The target is a VOC family protein from Mycobacteriaceae, and the sequence used here may be a single domain of it. Its binding site comprises exposed β-strand edges, the neighbouring loops and a helix near the C-terminus.

Target sequence: MPPLTVLELYVSDLERSRRFYTCLGLTFTREQYGDRPVHYATLVDGDIILRLLPAGEGPPTRTRLGFALTSPGAVAETVGATRYSVKDRRGMLLTALDPDGNVVELTSLTDFERDFGRSASPDA

Starting design, an 81-residue minibinder: MEVRLALLETPLRDGDSLIITFYRDPRTGELRIFPPIRKPGEPRPRPRPRELSPEEASRRLREWAKDLDPRYPLRLEFREQ

Computed backbone of the complex, before any changes:
């Protein structure tokens, strides 16, 4: 099992947030546990449950998330992503804002593997 | 099509940020997590994929999750022992 098993975001508009994250390639199931609010859940990379829960009267989640995708450029157009300069890089990073202003970074699976431990592998 | 969670960066109560970088070890297939702490304005650290066991990563994440900034609600659940 992975060290982190569930990530729950609290969102202002459940359907808008579900649609946003569905554009990344995620498929959500509608769920409800006991007395808790109805929410959406999906399994990311076969290991981690991402849940979207209504914030209700409270503040929504405000965080930064990064996803590695097969074709981030195609997704970027759909979600209205823009390019930003990254402090520790010369190049631009594809980022979008989700419906609550969470920053969502998009990268390719190839670049992700290169940056975090496979760049020295001869198999590439 | 494959979608992988690569990064979570969220504020801590003291103004630092918890940064979790997710990496799947290509040799074992295990998901690994590197939770470096970043002070505001500092560059994003580069994690090393092989330094933590899943049990140690989970332990460190539980420790840091106690200090999440309550103004920015976010819930994390961790691997059970």
């Amino acid at each position: 099992m992975p060290p982190l098993t569930v990530l729950e975001l609290y969102v202002s508009d459940l359907e808008r947030s579900r649609r946003f994250y569905t554009c990344l390639g995620l498929t959500f199931t509608r769920e409800q546990y006991g007395d808790r609010p109805v929410h959406y859940a999906t399994l990311v990379d076969g290991d981690i449950i991402l849940r979207l829960l209504p914030a209700g009267e409270g503040p929504p989640t405000r965080t930064r998330l990064g996803f590695a995708l097969t074709s981030p450029g195609a997704v970027a157009e759909t979600v209205g992503a823009t390019r930003y300069s990254v402090k520790d890089r010369r190049g631009m990073l594809l980022t979008a804002l989700d419906p609550d202003g969470n920053v969502v970074e998009l990268t390719s699976l190839t670049d992700f593997e290169r940056d975090f431990g496979r760049s020295a592998s001869p198999d590439a | 099509m494959e979608v992988r969670l690569a990064l979570l960066e969220t504020p801590l109560r003291d103004g630092d940020s918890l940064i979790i970088t997710f990496y799947r070890d290509p040799r074992t297939g295990e998901l690994r997590i590197f939770p470096p702490i970043r002070k505001p304005g500092e560059p994003r650290p580069r994690p090393r994929p092989r330094e933590l066991s899943p049990e140690e990563a989970s332990r460190r994440l539980r420790e840091w999750a106690k200090d999440l900034d309550p103004r920015y609600p976010l819930r994390l659940e961790f691997r059970e022992q």

All structures and binding outcomes are computer predictions rather than measurements. Each variant is compared with the reference, the best design up to that point.

## Ser58 and Pro73

Changing serine 58 to valine and proline 73 to serine is likely a major setback. In the reference, helical Ser58 touches target Pro3, while loop residue Pro73 rests against target Tyr10, Pro59 and Pro60. The variant has no reliable pose, so loss of the rigid proline ring is only a possible explanation.

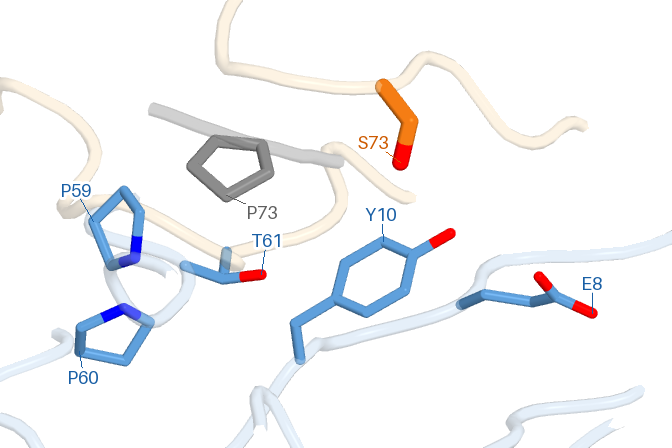
Proline 73 to serine, overlaid on the earlier pose near target Tyr10, Pro59 and Pro60, with the old side chain gray, the new orange and the target blue. Here and below, any dashes link polar atoms that lie close in one sampled model; the text counts only contacts that most of the models share.

## Leu7 and Arg75

The variant with leucine 7 to phenylalanine and arginine 75 to glutamine is predicted to bind on par with the reference. On the binder's first strand, Phe7 adds contacts with target Leu65, Gly66 and Glu105. On its fourth, Gln75 gives up target Tyr10 and a salt bridge to Glu8, but escapes the like charge of Arg51. These effects may cancel.

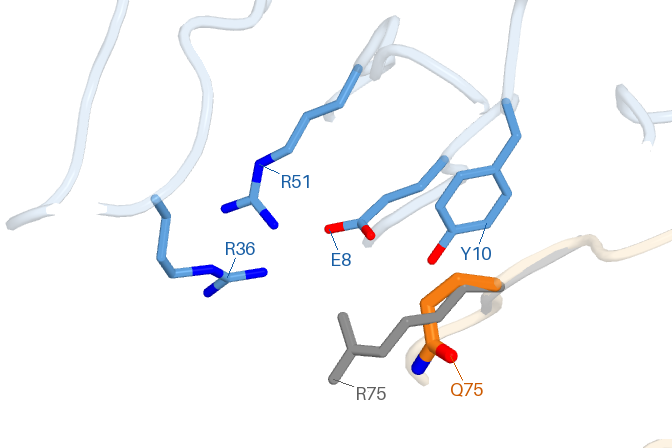
Arginine 75 to glutamine, with target Glu8, Tyr10 and Arg51.

## Leu5 and Leu8

With leucine 5 to tyrosine and leucine 8 to phenylalanine, both on the first strand, the predicted interaction is greatly weakened. Tyr5 keeps target Phe67 and reaches Ala68 and Phe112, while Phe8 exchanges target Thr63 for Leu7. Binder Arg4 and Ile33 lose packing, so the larger rings may disturb the fit.

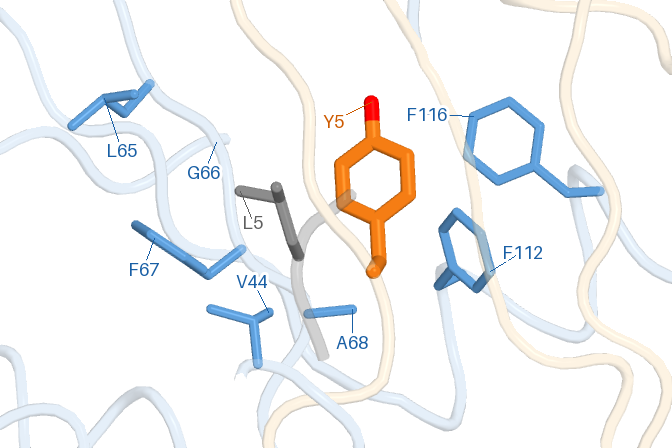
Leucine 5 to tyrosine, with target Phe67, Ala68 and Phe112.

## Leu5 and Phe22

Given leucine 5 to phenylalanine and phenylalanine 22 to lysine, the binder is expected to track the reference closely. Phe5 moves from target Phe67 to Ile48. On the second strand, Lys22 abandons target Leu4 and Ile48 for salt bridges with Asp45 and Asp47, which binder Arg24 loses. One cation apparently stands in for another.

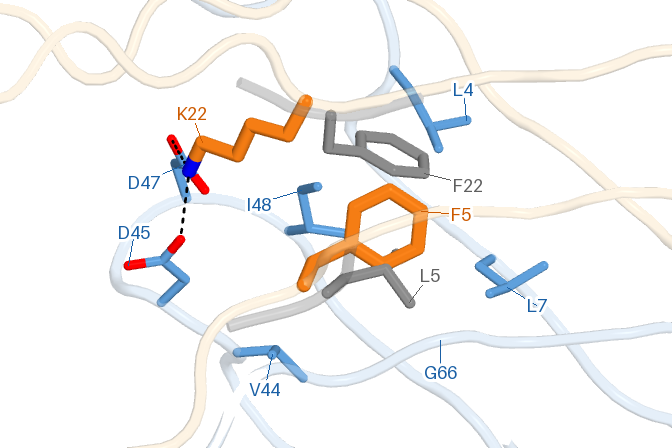
Leucine 5 to phenylalanine and phenylalanine 22 to lysine, with target Leu4, Asp45, Asp47 and Ile48.

## Leu8 and Tyr72

The variant with leucine 8 to glutamine and tyrosine 72 to phenylalanine is dropped, with far poorer predicted binding. Loop residue 72 still meets target Arg62. Gln8 gains a backbone hydrogen bond to target Arg64 but no longer lies against Thr63 and Leu65, suggesting that a polar amide is a poor substitute for leucine here.

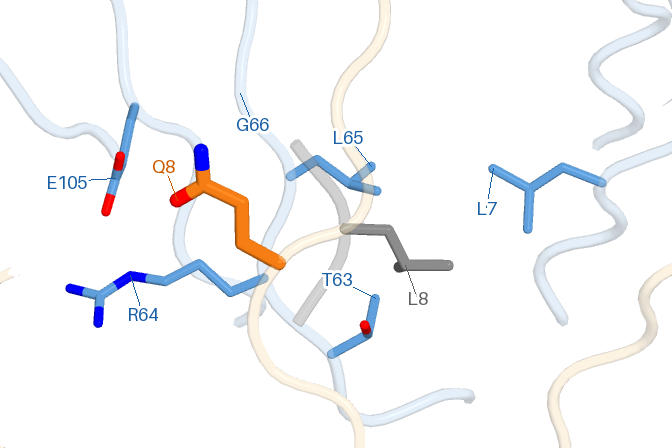
Leucine 8 to glutamine, with target Thr63, Arg64 and Leu65.

## Leu7 and Leu76

Substituting leucine 7 to isoleucine and leucine 76 to lysine is a large loss for predicted binding. Leu7 had touched target Arg64, and fourth-strand Leu76 had met target Leu4. No dependable pose emerges, although a charge beside that target leucine is a plausible liability.

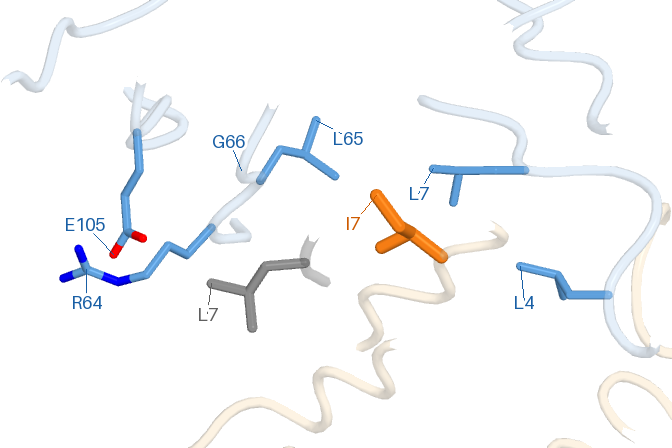
Leucine 7 to isoleucine, overlaid on the earlier pose near target Arg64, Gly66 and Glu105.

## Leu8 and Arg24

Changing leucine 8 to lysine and arginine 24 to proline is likely a severe setback. The variant cannot be placed with confidence. Lysine would bring charge to target Leu65, while proline could distort the second strand and cannot reproduce the salt bridges to target Asp45 and Asp47. Either could be responsible.

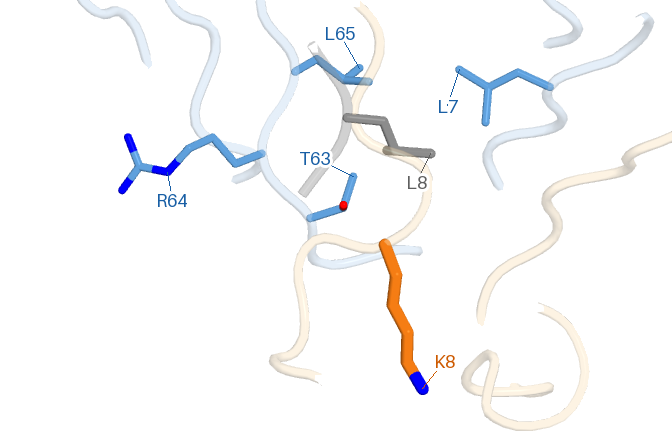
Leucine 8 to lysine, overlaid on the earlier pose near target Thr63 and Leu65.

## Thr21 and Tyr23

The variant with threonine 21 to tryptophan and tyrosine 23 to histidine is predicted to bind more strongly than the reference. Both second-strand positions already contact Phe116 on the target's helix, and both now reach Phe112. His23 also loses target Gly117 and hydrogen bonds to Glu113. Broader aromatic packing and the polar contact may both contribute, and this variant becomes the reference.

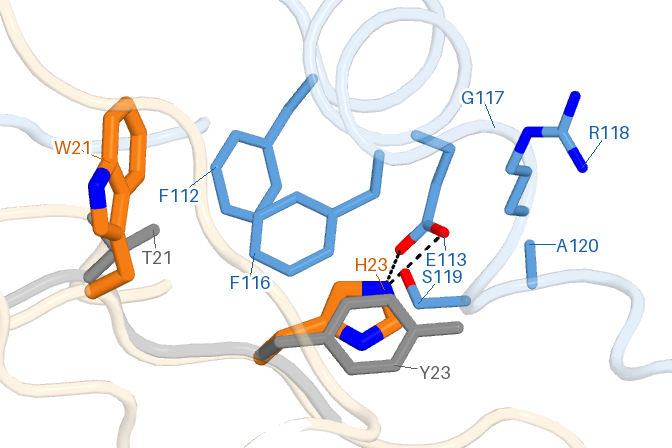
Threonine 21 to tryptophan and tyrosine 23 to histidine, with target Phe112, Glu113 and Phe116.

## Leu7 and Pro11

With leucine 7 to glutamate and proline 11 to arginine, the modelled interaction is weakened. Glu7 retains the backbone bond to target Gly66 but sits near Glu105, whose salt bridge to binder Arg44 disappears, suggesting charge repulsion. Further along the strand, Pro11 had grazed target Arg62, whereas Arg11 finds no lasting partner.

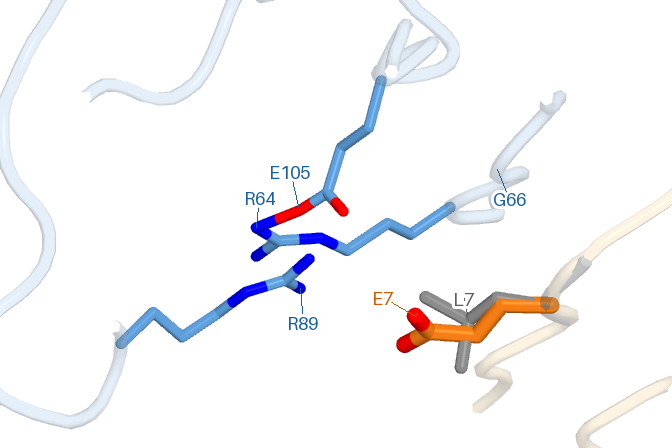
Leucine 7 to glutamate, with target Gly66 and Glu105.

## Arg4 and Leu7

Carrying arginine 4 to tyrosine and leucine 7 to glutamine, the binder is expected to fall far short of the reference. First-strand Tyr4 still touches target Asp45 and Leu109 but forfeits the salt bridge to Glu113. Gln7 adds a hydrogen bond to target Glu105. Losing a cation between acidic residues may matter, though the contacts scarcely explain so large a decline.

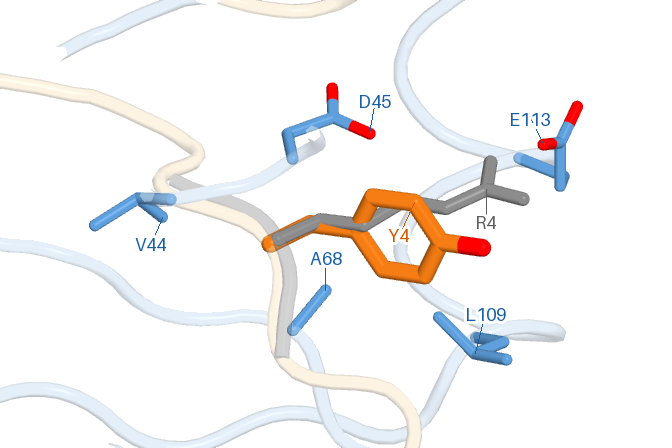
Arginine 4 to tyrosine, with target Asp45, Leu109 and Glu113.

## Ala6 and Glu77

The variant with alanine 6 to leucine and glutamate 77 to proline is set aside, with much weaker computed binding. On the first strand, Leu6 keeps target Phe67 and Phe112 and adds packing against Gly66 and Ala68. On the fourth, Pro77 touches target Leu7 but loses the backbone bonds to Thr5 and Val6 and the salt bridge to Arg51. Proline lacks an amide hydrogen, so broken strand pairing is a probable contributor.

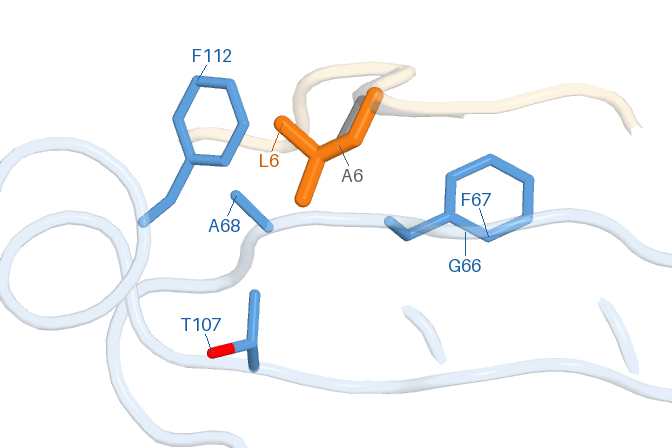
Alanine 6 to leucine, with target Gly66, Phe67, Ala68 and Phe112.

## Glu2 and Ala6

Substituting glutamate 2 to serine and alanine 6 to glycine is a loss for predicted binding. Residue 2, in the N-terminal loop, still only brushes the target. Gly6 keeps its backbone bond but loses target Phe67 and Phe112, while binder Trp21 leaves Phe112 and His23 loses its bond to Glu113. The alanine methyl may help organise this cluster.

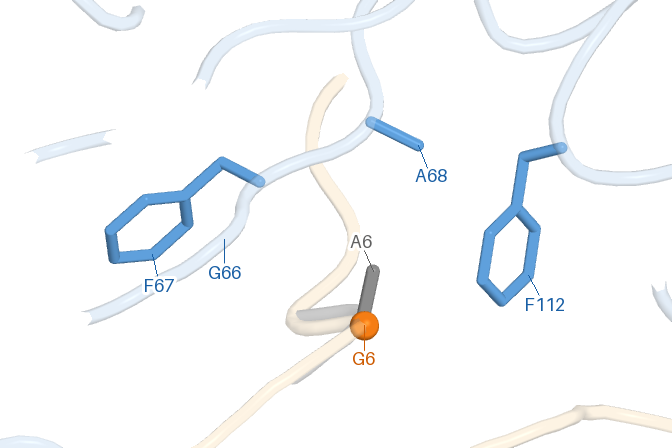
Alanine 6 to glycine, with target Gly66, Phe67 and Phe112.

## Arg24 and Leu76

Changing arginine 24 to lysine and leucine 76 to phenylalanine is likely a setback. Lys24 preserves the salt bridges to target Asp45 and Asp47, and Phe76 adds target Leu7 to its contact with Leu4. The contacts do not account for the decline.

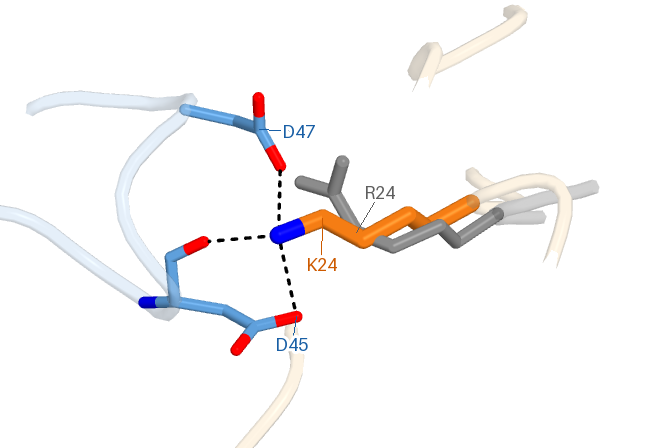
Arginine 24 to lysine, with target Asp45 and Asp47.

## Ala6 and Phe22

The variant with alanine 6 to proline and phenylalanine 22 to tyrosine is expected to bind far more weakly than the reference. Its pose is unresolved. Proline could not donate a backbone hydrogen bond to target Gly66, and tyrosine would add a hydroxyl near the nonpolar target Leu4.

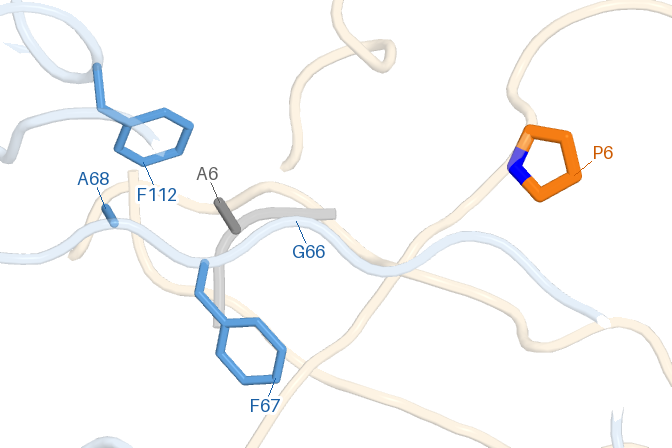
Alanine 6 to proline, overlaid on the earlier pose near target Gly66, Phe67 and Phe112.

## His23 and Ser58

With histidine 23 to arginine and serine 58 to phenylalanine, the predicted interaction is weakened. Arg23 stays against target Phe116 and bonds to its backbone, but loses Phe112 and Glu113. Binder Trp21 also leaves Phe112, while Phe58 maintains contact with target Pro3. A compact ring may suit this helix better than a long, flexible cation.

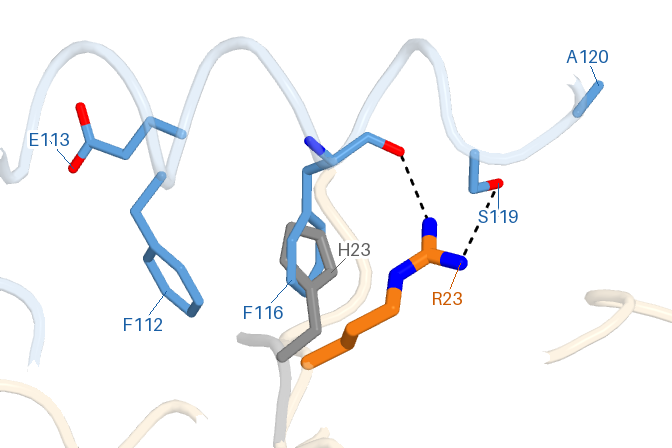
Histidine 23 to arginine, with target Phe112, Glu113 and Phe116.

## Glu2 and Pro36

With glutamate 2 to threonine and proline 36 to serine included, the binder is expected to outperform the reference. Where Glu2 only skimmed the target, Thr2 forms backbone hydrogen bonds with Thr70 and rests on Leu109, perhaps extending the strand pairing. Binder Arg4 switches its salt bridge from target Glu113 to Asp45, and Thr10 bonds to target Thr63. Third-strand residue 36 has no persistent contact before or after, though it could act indirectly. Both substitutions pass into the new reference.

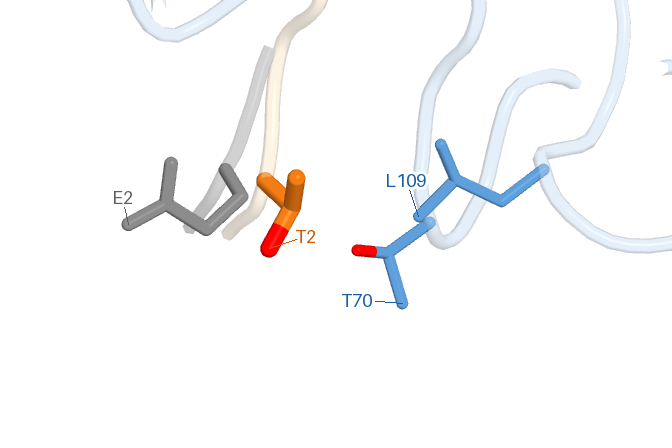
Glutamate 2 to threonine, with target Thr70 and Leu109.

## Pro11 and Leu74

The variant with proline 11 to tyrosine and leucine 74 to valine offers neither gain nor loss in predicted binding. Tyr11 remains at the fringe of target Arg62. The shorter loop residue Val74 keeps target Thr61 and trades Leu7 for Thr63. Binder Glu9 and Thr10 lose their hydrogen bonds to Thr63, which therefore seem dispensable in this setting.

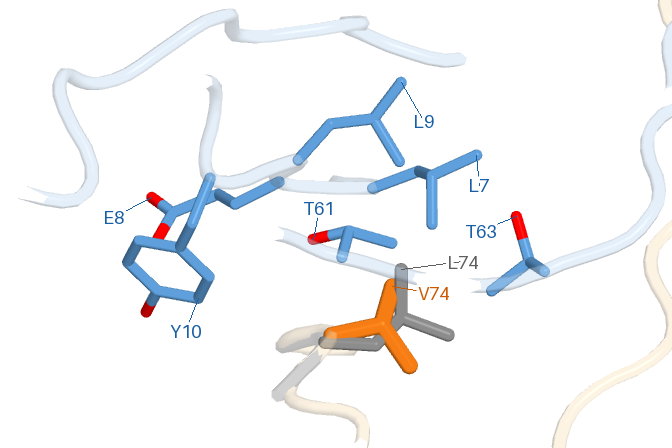
Leucine 74 to valine, with target Leu7, Thr61 and Thr63.

## Leu8 and Arg50

Substituting leucine 8 to isoleucine and arginine 50 to lysine is predicted to be binding-neutral. Ile8 keeps target Leu65 and exchanges Thr63 for Leu7, while loop residue 50 goes from no stable contact to grazing target Ala120. Phe8 had the same partners in a much poorer variant, so aliphatic shape may matter, although the accompanying substitutions differ.

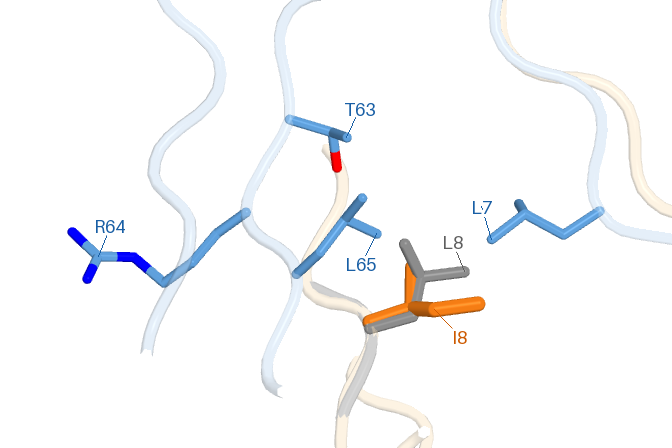
Leucine 8 to isoleucine, with target Leu7, Thr63 and Leu65.

## The resulting design

The best design carries glutamate 2 to threonine, threonine 21 to tryptophan, tyrosine 23 to histidine and proline 36 to serine. Its interface is modelled with confidence, and its predicted binding is far better than that of the starting design.

Final sequence: MTVRLALLETPLRDGDSLIIWFHRDPRTGELRIFPSIRKPGEPRPRPRPRELSPEEASRRLREWAKDLDPRYPLRLEFREQ

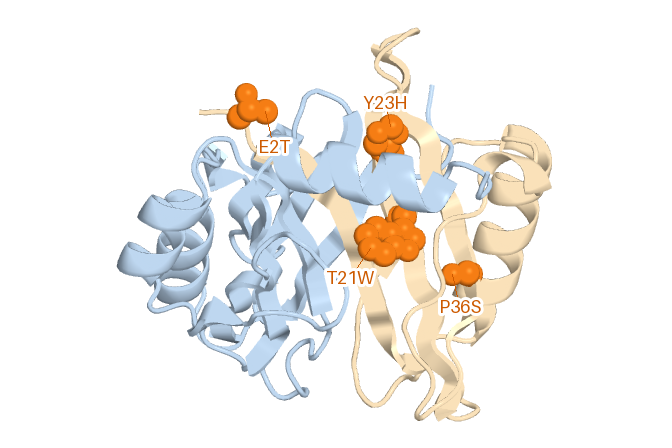
The final complex, with the target pale blue, the binder pale orange and side chains that differ from the start as orange spheres.

Because substitutions came in pairs, preferences at single positions remain inferences. The predictions favor a binder that pairs its first strand with target Arg64 to Thr70 and its fourth with target Pro3 to Glu8. On the binder, they favor threonine at 2, a small alanine at 6 against target Phe67 and Phe112, leucine or isoleucine at 8 against target Leu65, and leucine at 76 against target Leu4. The target's helix appears best matched by tryptophan at 21 and histidine at 23, which together engage Phe112, Glu113 and Phe116. Arginines at 4 and 24 complement target Asp45 and Asp47, and proline at 73 fits beside target Tyr10.

The predictions disfavor proline at binder positions 6, 24 and 77, glycine or leucine at 6, polar or aromatic side chains at 8, and negative charge near target Glu105. Added contacts alone do not ensure stronger predicted binding.